# Side-chain replacements in a nanobody against a Xenopus pyrin domain-containing protein

The target is a pyrin domain-containing protein from Xenopus tropicalis, and the sequence used may cover only one domain of it.

Target sequence: MGKTTWDALVLTLGNLPPEKFIMFKGKLNNFNVPGINRVTRSELEGKSVIDVADLLIRRYTKAKGIQVTLMVLAEIGEREACEELREALKGVEDYNEPMETADSMR

The site combines helical surface with neighbouring loops and carries both hydrophobic and charged side chains. The binder is a 115-residue nanobody (VHH), numbered sequentially rather than by an antibody scheme.

Starting nanobody sequence: EVQLVESGGGLVQTGDSLRLSCAASGSFKSFIYMAWFRQAPGKQRELVARVYGDGSTFYADFAKVRFTISRDTAKQTVYLQMSSLRPEDTAVYYCAVFNRRDLYWGQGTQVTVSS

Computed backbone of the complex, before any changes:
């Protein structure tokens, strides 16, 4: 069980079947967030779970990185992984859930 | 909690246009995006287009010239205007909404484009 947002991402992505992690990277490459540069294929090619977790936080920050992760996991049919990530984050000190009234993608 | 009902699919000829509609019930104030996906027989479900809460859009490469996503916030409805349809556009088209927690899917509407 990780103690940070990074730990939760690594655990969740690391538990994916290898083919699902490949799908995750593919969907992430084609996922845009208004105002943030798209993650390129070269940034994802050959990258491990650890590298991708670092990239998600670095590119999007913690809150948006989690939201992007949840959206991509949902799009590849990984509902259980989404739930596991949400549960892992409940005990994480460096993560604050976005307020319900805020547009988290802005 | 969001419920989605697609309509507007059907059998059309190459070159025709179709407009798909998706009626959503529930709150749009907390959604991240609304989108259209499609799935042809034997293929993975693929993104067609997204519209975000701020009105910005994103299109898959195959869609960006021929398709337009839009929404009517007063009616809680999202549309997909499809033009210059081709046989390869034949698929079940799914409306999707990602709120703050979950991705909701409609039941799908069949679009069939004949030669």
């Amino acid at each position: 069980m990780g103690k940070t947002t990074w730990d939760a991402l690594v655990l969740t992505l690391g538990n994916l079947p290898p083919e699902k992690f490949i799908m995750f990277k593919g969907k992430l490459n084609n996922f845009n967030v208004p105002g943030i540069n798209r993650v390129t294929r070269s940034e994802l090619e050959g990258k491990s779970v650890i590298d991708v977790a670092d990239l998600l936080i670095r590119r999007y920050t913690k809150a948006k990185g989690i939201q992007v992760t949840l959206m991509v996991l949902a799009e590849i049919g990984e509902r259980e992984a989404c739930e596991e990530l949400r549960e892992a984050l409940k005990g994480v000190e460096d993560y604050n859930e976005p307020m319900e009234t805020a547009d988290s993608m802005r | 909690e969001v419920q989605l009902v697609e309509s507007g699919g059907g059998l059309v000829q190459t070159g025709d246009s179709l407009r798909l509609s998706c009626a959503a019930s529930g709150s749009f104030k907390s959604f991240i995006y609304m989108a259209w996906f499609r799935q042809a027989p034997g293929k993975q479900r693929e993104l067609v287009a997204r519209v975000y809460g701020d009105g910005s859009t994103f299109y898959a490469d195959f869609a960006k010239v021929r398709f337009t996503i839009s929404r009517d916030t007063a009616k809680q409805t999202v549309y997909l205007q499809m033009s210059s349809l081709r046989p390869e556009d034949t698929a079940v088209y799914y409306c999707a909404v990602f709120n703050r927690r979950d991705l909701y899917w409609g039941q799908g509407t069949q679009v069939t484009v004949s030669s």

All structures and changes in binding described here are computed, not measured. Each design is made from, and compared with, the best one so far, termed the baseline.

## 1. F58D and F98L

Binder F58 in CDR2 lies against target N30, N32 and R38, and F98 in CDR3 covers target L70 and M71. The variant with both replacements is a worse predicted binder than the baseline and is not kept. No reliable pose emerges. Both replacements remove an aromatic ring from the interface, so lost packing is a plausible cause, but their effects cannot be separated.

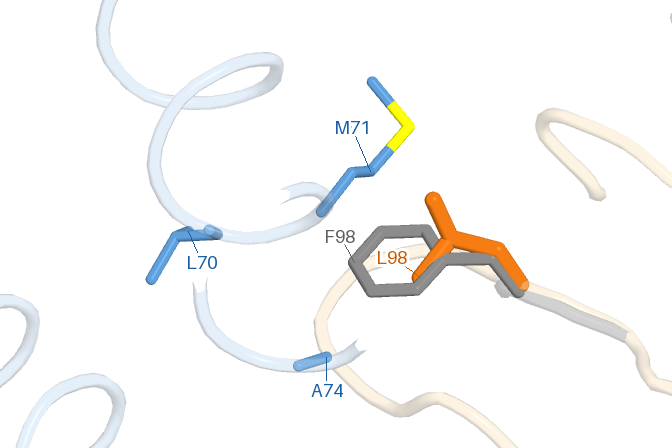
F98L overlaid on the earlier pose near target L70, M71 and A74, with the old side chain gray, the new one orange and target residues blue. In every panel, a dashed line is a polar contact in that particular model; the text counts only contacts that most of the models share.

## 2. N99D

Binder N99 in CDR3 has no stable contact with the target. Relative to the baseline, N99D strengthens the predicted association and is carried forward. The aspartate makes no stable contact either, although framework Q44 now meets target M23. The added negative charge, next to binder R100 and R101, may influence the loop's conformation, but the contacts do not explain the gain.

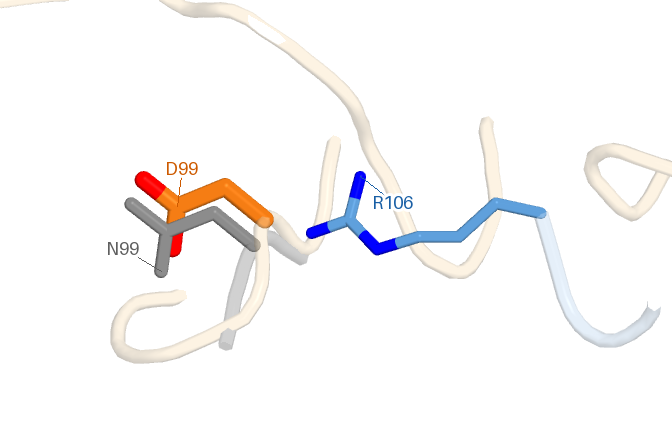
N99D shown with target R106.

## 3. R101L

Binder R101 in CDR3 packs against target R86 and hydrogen-bonds to it through its own backbone, placing like charges close together. The complex bearing R101L is predicted to be far looser than the baseline complex, and the replacement is dropped. The variant has no well-defined placement. Removing an apparent charge repulsion is therefore not enough in this background, for reasons the contacts leave open.

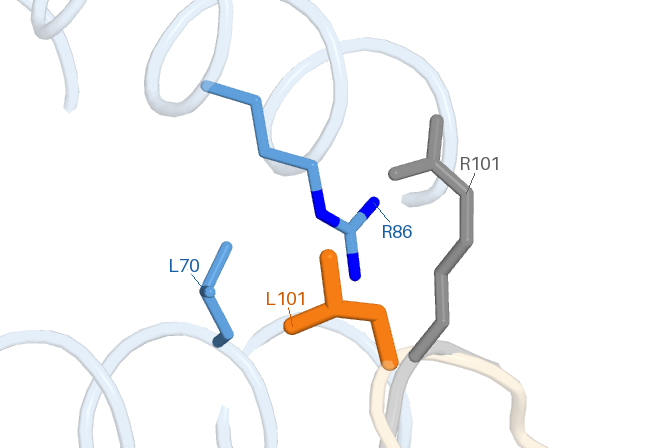
R101L overlaid on the earlier pose near target L70 and R86.

## 4. Y33I and D54L

Binder Y33 in CDR1 rests on target F31 and M71 and hydrogen-bonds to target E75. Binder D54 in CDR2 only grazes target P34, M105 and R106. In the model, the pair severely impairs recognition, and the baseline stands. No dependable pose is found. Isoleucine lacks both the ring and the hydroxyl of tyrosine, which could account for the loss, although D54L may contribute.

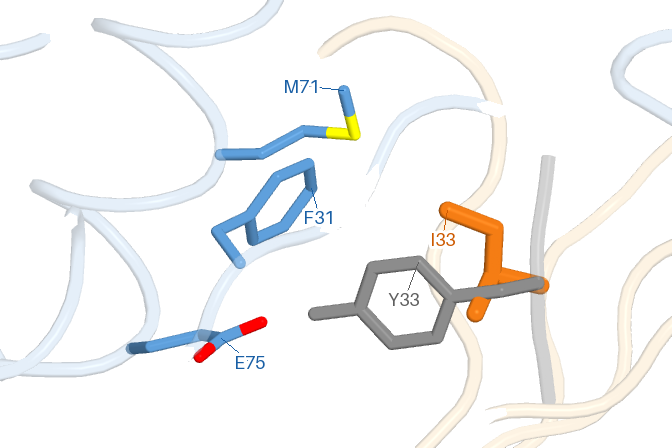
Y33I overlaid on the earlier pose near target F31, M71 and E75.

## 5. I32V and R101L

Binder I32 in CDR1 contacts target Q67, M71 and M105, while R101 lies against target R86. This mutant looks like a large step backward in predicted binding and is discarded. Its position on the target is uncertain. Because R101L alone gives a similar result, the design says little about valine at position 32.

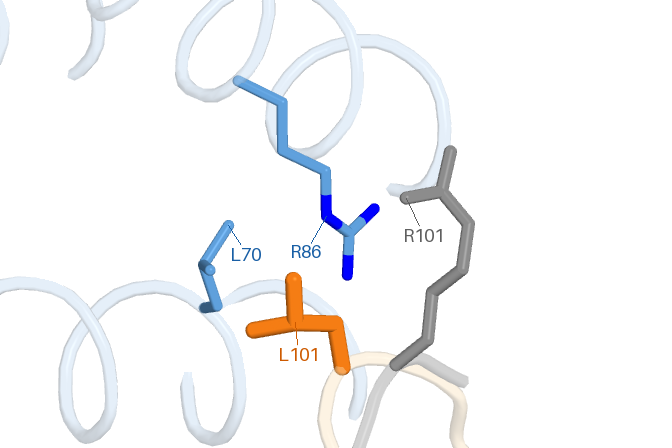
R101L overlaid on the earlier pose near target L70 and R86.

## 6. K29F

Binder K29 in CDR1 makes only marginal contact with target E100. The K29F variant is a far worse predicted binder than the baseline and is not retained. It adopts no reliable pose. An aromatic ring may suit this acidic neighbourhood poorly or disturb CDR1, but so light a contact does not explain so large a loss.

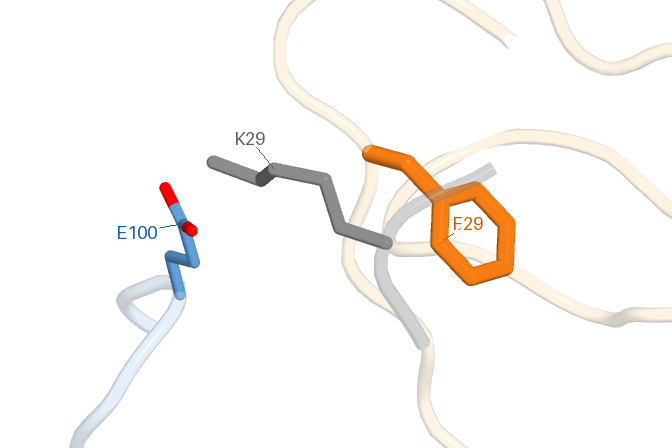
K29F shown with target E100.

## 7. K29F and R101L

This design replaces both binder K29, at the edge of target E100, and binder R101, against target R86. Relative to the baseline, the combination greatly weakens the predicted association and is dropped. The complex is again poorly defined. Each replacement is unfavorable alone on this baseline, and neither compensates for the other.

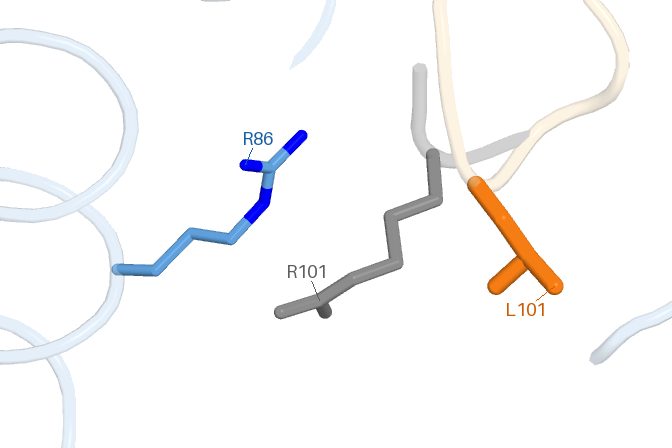
R101L overlaid on the earlier pose near target R86.

## 8. F31L and Y52N

Binder F31 in CDR1 has no persistent target contact. Binder Y52 in CDR2 hydrogen-bonds to target N32, including its backbone, and packs against target N32, P34 and M105. The modelled complex is likely far looser than the baseline complex, so neither replacement is kept. No credible pose is obtained. Asparagine may offer too little nonpolar surface at position 52, or F31L may alter the shape of CDR1.

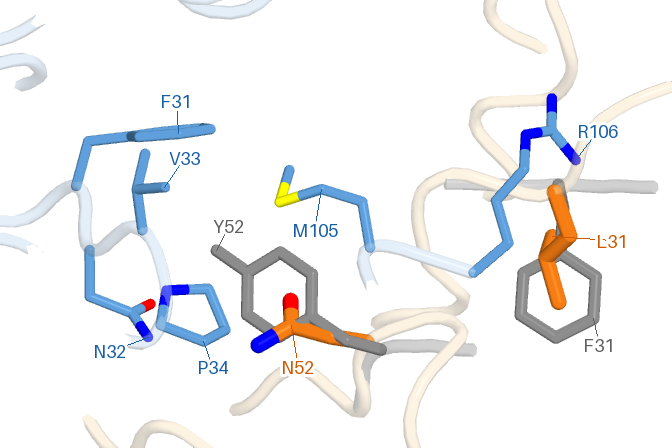
Y52N and F31L overlaid on the earlier pose near target F31, N32, P34 and M105.

## 9. S30D and F58N

Binder S30 in CDR1 makes no lasting contact, whereas F58 lies across target N30, N32 and R38. In the model, these replacements sharply impair recognition, and the baseline is unchanged. The binder cannot be placed reliably. As in design 1, a small polar residue replaces F58, which suggests that the ring matters, though both designs carry a second replacement.

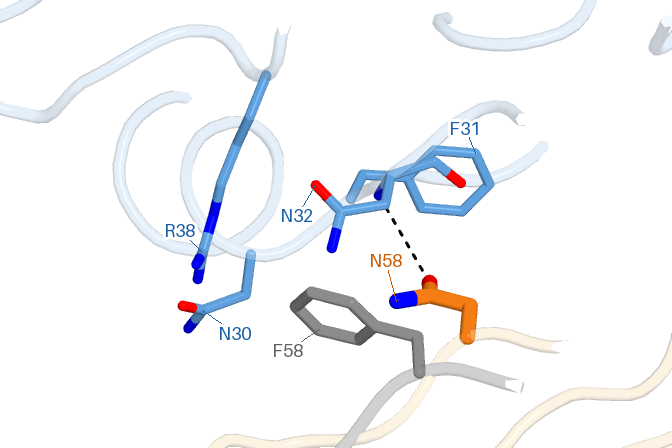
F58N shown with target N30, F31, N32 and R38.

## 10. K29R and G53N

Binder K29 brushes target E100, and G53 in CDR2 has no stable contact. The mutant looks like a step backward in predicted binding and is set aside. Binder N53 gains a hydrogen bond to the backbone of target A102, but R29 makes no lasting contact. Binder D102 also approaches the like-charged target E83, and binder Q44 leaves target M23. These changes may outweigh the new bond.

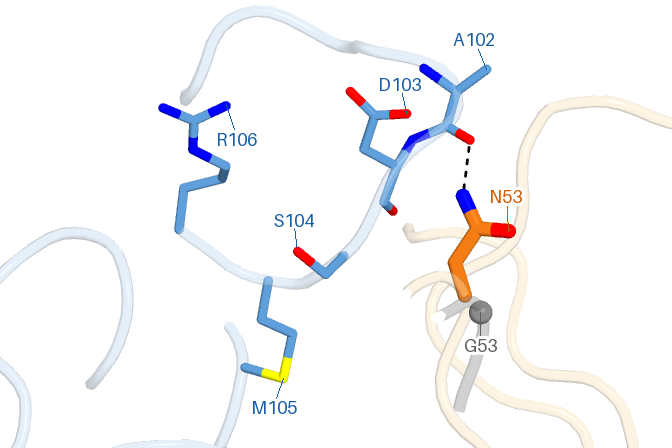
G53N shown with target A102, D103, S104, M105 and R106.

## 11. Y33M and D102Y

Binder Y33 spans target F31 and M71 and hydrogen-bonds to target E75, while D102 in CDR3 lightly touches target R86. The variant is a far worse predicted binder than the baseline and is dropped. It yields no trustworthy pose. Methionine, like isoleucine in design 4, cannot reproduce the tyrosine's bond to E75. D102Y also removes a negative charge near R86, so either replacement could be responsible.

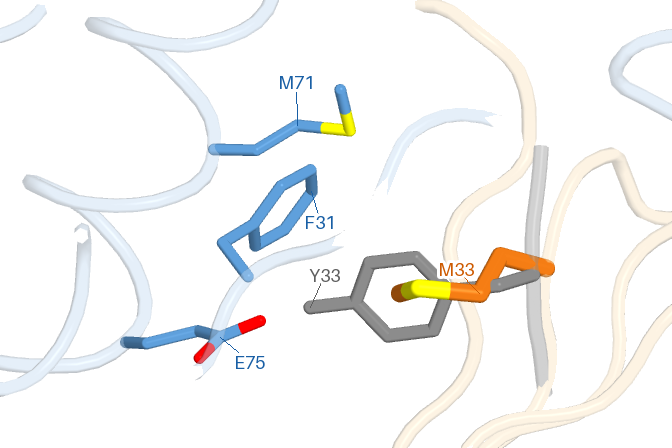
Y33M overlaid on the earlier pose near target F31, M71 and E75.

## 12. Y52I and R101L

Binder Y52 hydrogen-bonds to target N32 and packs against target N32, P34 and M105, while R101 sits against target R86. Relative to the baseline, the pair strengthens the predicted association, and both replacements are carried forward.

The pose shifts. Binder I52 now meets target F31, and L101 packs against target L70 and E97 while keeping the backbone bond to R86. Binder Y33 and framework L47 gain packing on target E75. Elsewhere, binder Q44 loses target M23, F58 loses target N32, and framework R45 gives up a backbone bond to target K27 and nears the like-charged R79.

R101L alone is strongly unfavorable on the same baseline, so its effect depends on position 52. The smaller isoleucine may allow a pose in which leucine reaches a hydrophobic partner. Y52I is not tested alone.

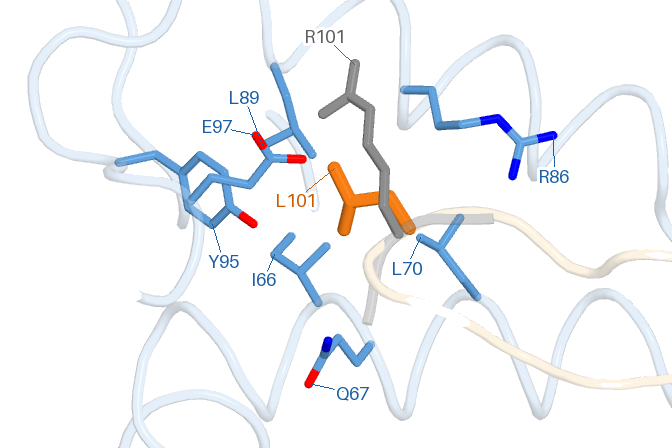
R101L with the earlier binder overlaid on the variant's pose, near target L70, R86, Y95 and E97.

## 13. F98T

Binder F98 covers target Q67, L70 and M71. The complex bearing F98T is predicted to be far looser than the baseline complex, and phenylalanine is retained. Threonine reaches only M71. Binder Y33 loses its packing on target E75, F58 leaves target N30, and L101 trades target L70 for I66. Binder F37 and R45 gain packing on target A74 and R79, respectively. This single replacement suggests that the helix face needs a large hydrophobic side chain, consistent with design 1.

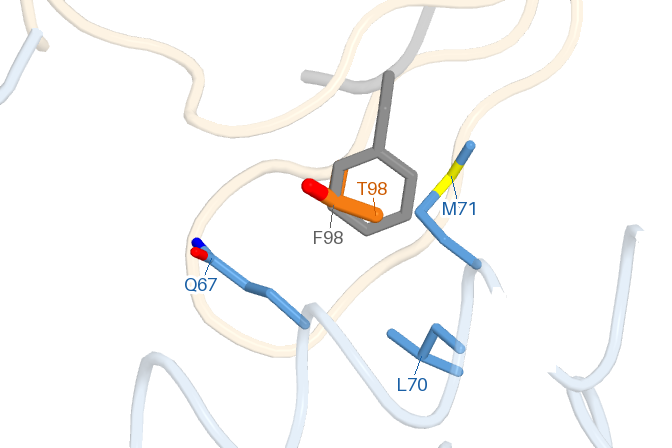
F98T shown with target Q67, L70 and M71.

## 14. I32V and G55E

In the current pose, binder I32 only skims target M71, and G55 in CDR2 has no stable contact. In the model, the pair enhances recognition, and this design becomes the baseline. Binder V32 packs against target T101 and M105, while E55 makes no persistent contact. The shorter valine may fit this segment better, but an indirect effect of the glutamate cannot be excluded.

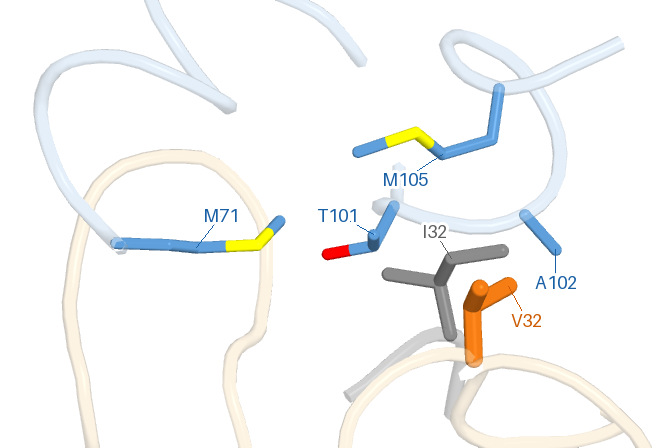
I32V shown with target M71, T101, A102 and M105.

## 15. S56H and F58L

Binder S56 in CDR2 hydrogen-bonds to the backbone of target N32, and F58 rests on target K27 and N30. The mutant looks like a large step backward in predicted binding and is not kept. Binder H56 hydrogen-bonds to target N32 and packs against N32 and P34, while L58 retains only N30. Binder I52, F98 and L101 lose packing on target P34, Q67 and R86, respectively. The bulkier histidine may displace I52, and leucine appears to cover less surface than phenylalanine.

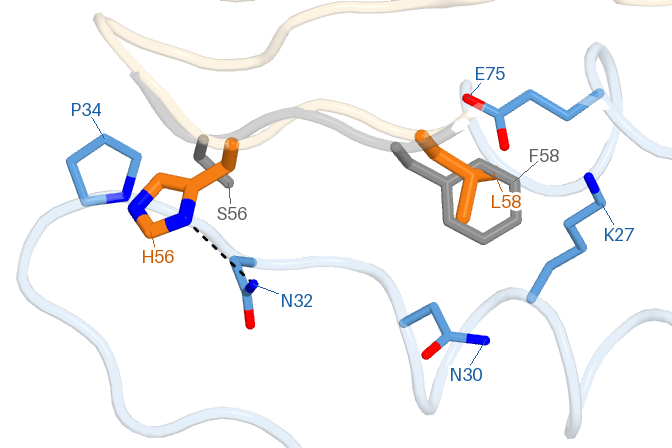
S56H and F58L shown with target K27, N30, N32 and P34.

## 16. R50S and F58M

Binder R50 in CDR2 forms a salt bridge with target E75, hydrogen-bonds to the backbone of target N30, and packs against target F31 and E75. Binder F58 contacts target K27 and N30. The variant is a far worse predicted binder, and the baseline stands. Binder S50 keeps only a hydrogen bond to E75, M58 lies against target N30 and F31, and L101 gains target Y95. Loss of the arginine's charge and reach is a likely cause, although F58M also gives up K27.

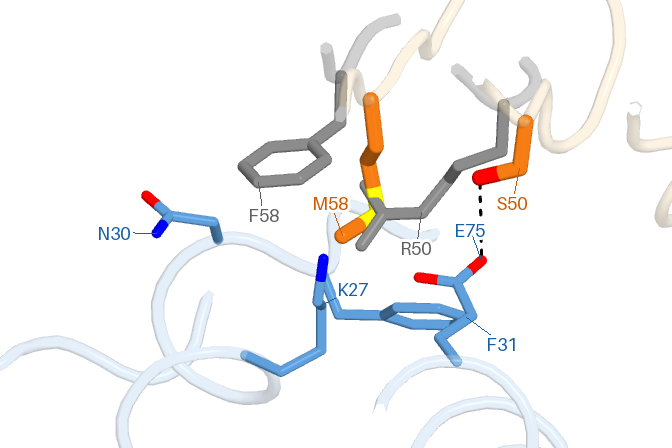
R50S and F58M shown with target K27, N30, F31 and E75.

## 17. F28M and R100H

Binder F28 in CDR1 has no stable contact. Binder R100 in CDR3 forms a salt bridge with target E97, hydrogen-bonds to the backbone of target P98 and packs against target M99, while its own backbone bonds to target Q67 and T101. Relative to the baseline, the pair leaves the predicted association about the same and is not adopted.

Binder H100 keeps the bond to Q67, and packs against and hydrogen-bonds to E97. Binder M28 gains target T101 and A102, and D102 packs on target R86, while L101 loses target E97. The new packing may offset the lost arginine contacts.

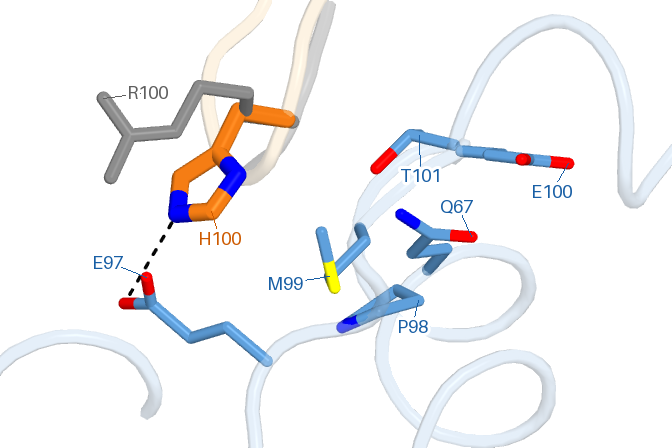
R100H shown with target Q67, E97, P98, M99 and T101.

## Final design and requirements of the target

Design 14 is the best overall. It carries I32V, Y52I, G55E, N99D and R101L, has a confidently modelled interface, and is predicted to bind far better than the starting nanobody.

Final nanobody sequence: EVQLVESGGGLVQTGDSLRLSCAASGSFKSFVYMAWFRQAPGKQRELVARVIGDESTFYADFAKVRFTISRDTAKQTVYLQMSSLRPEDTAVYYCAVFDRLDLYWGQGTQVTVSS

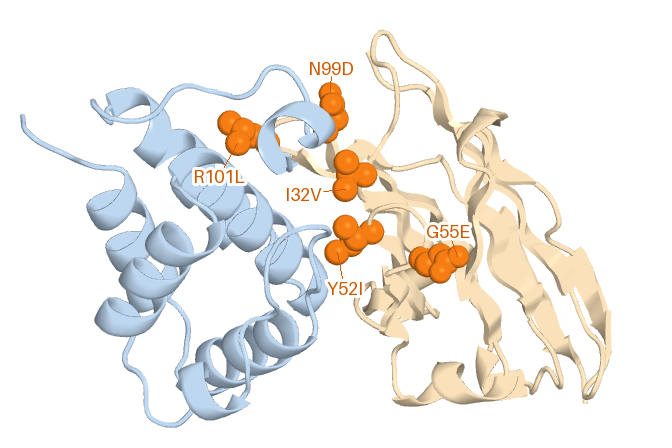
The final complex, with the target pale blue, the binder pale orange and side chains that differ from the start as orange spheres.

The predictions favor a large aromatic residue at binder position 98, over target Q67, L70 and M71. They also favor binder Y33 and R50, which both pack against target F31 and engage target E75 through a hydrogen bond and a salt bridge, respectively. Phenylalanine at binder position 58 and a small polar residue at 56 appear to suit the target surface from K27 to N32. Evidence for these last four positions comes only from paired replacements.

Aliphatic side chains complete the modelled interface: binder V32 on target T101 and M105, I52 on target F31 and P34, and L101 beside target L70. Leucine at 101 is favored only in the company of I52. Binder R100 and D102 provide complementary charges for target E97 and R86, although histidine at 100 is tolerated alongside F28M. Binder D99 is favored without a stable contact of its own.

The predictions argue against shrinking binder F98, stripping the polar groups that reach target E75, placing phenylalanine at binder position 29, or removing an apparent charge repulsion without considering the whole pose.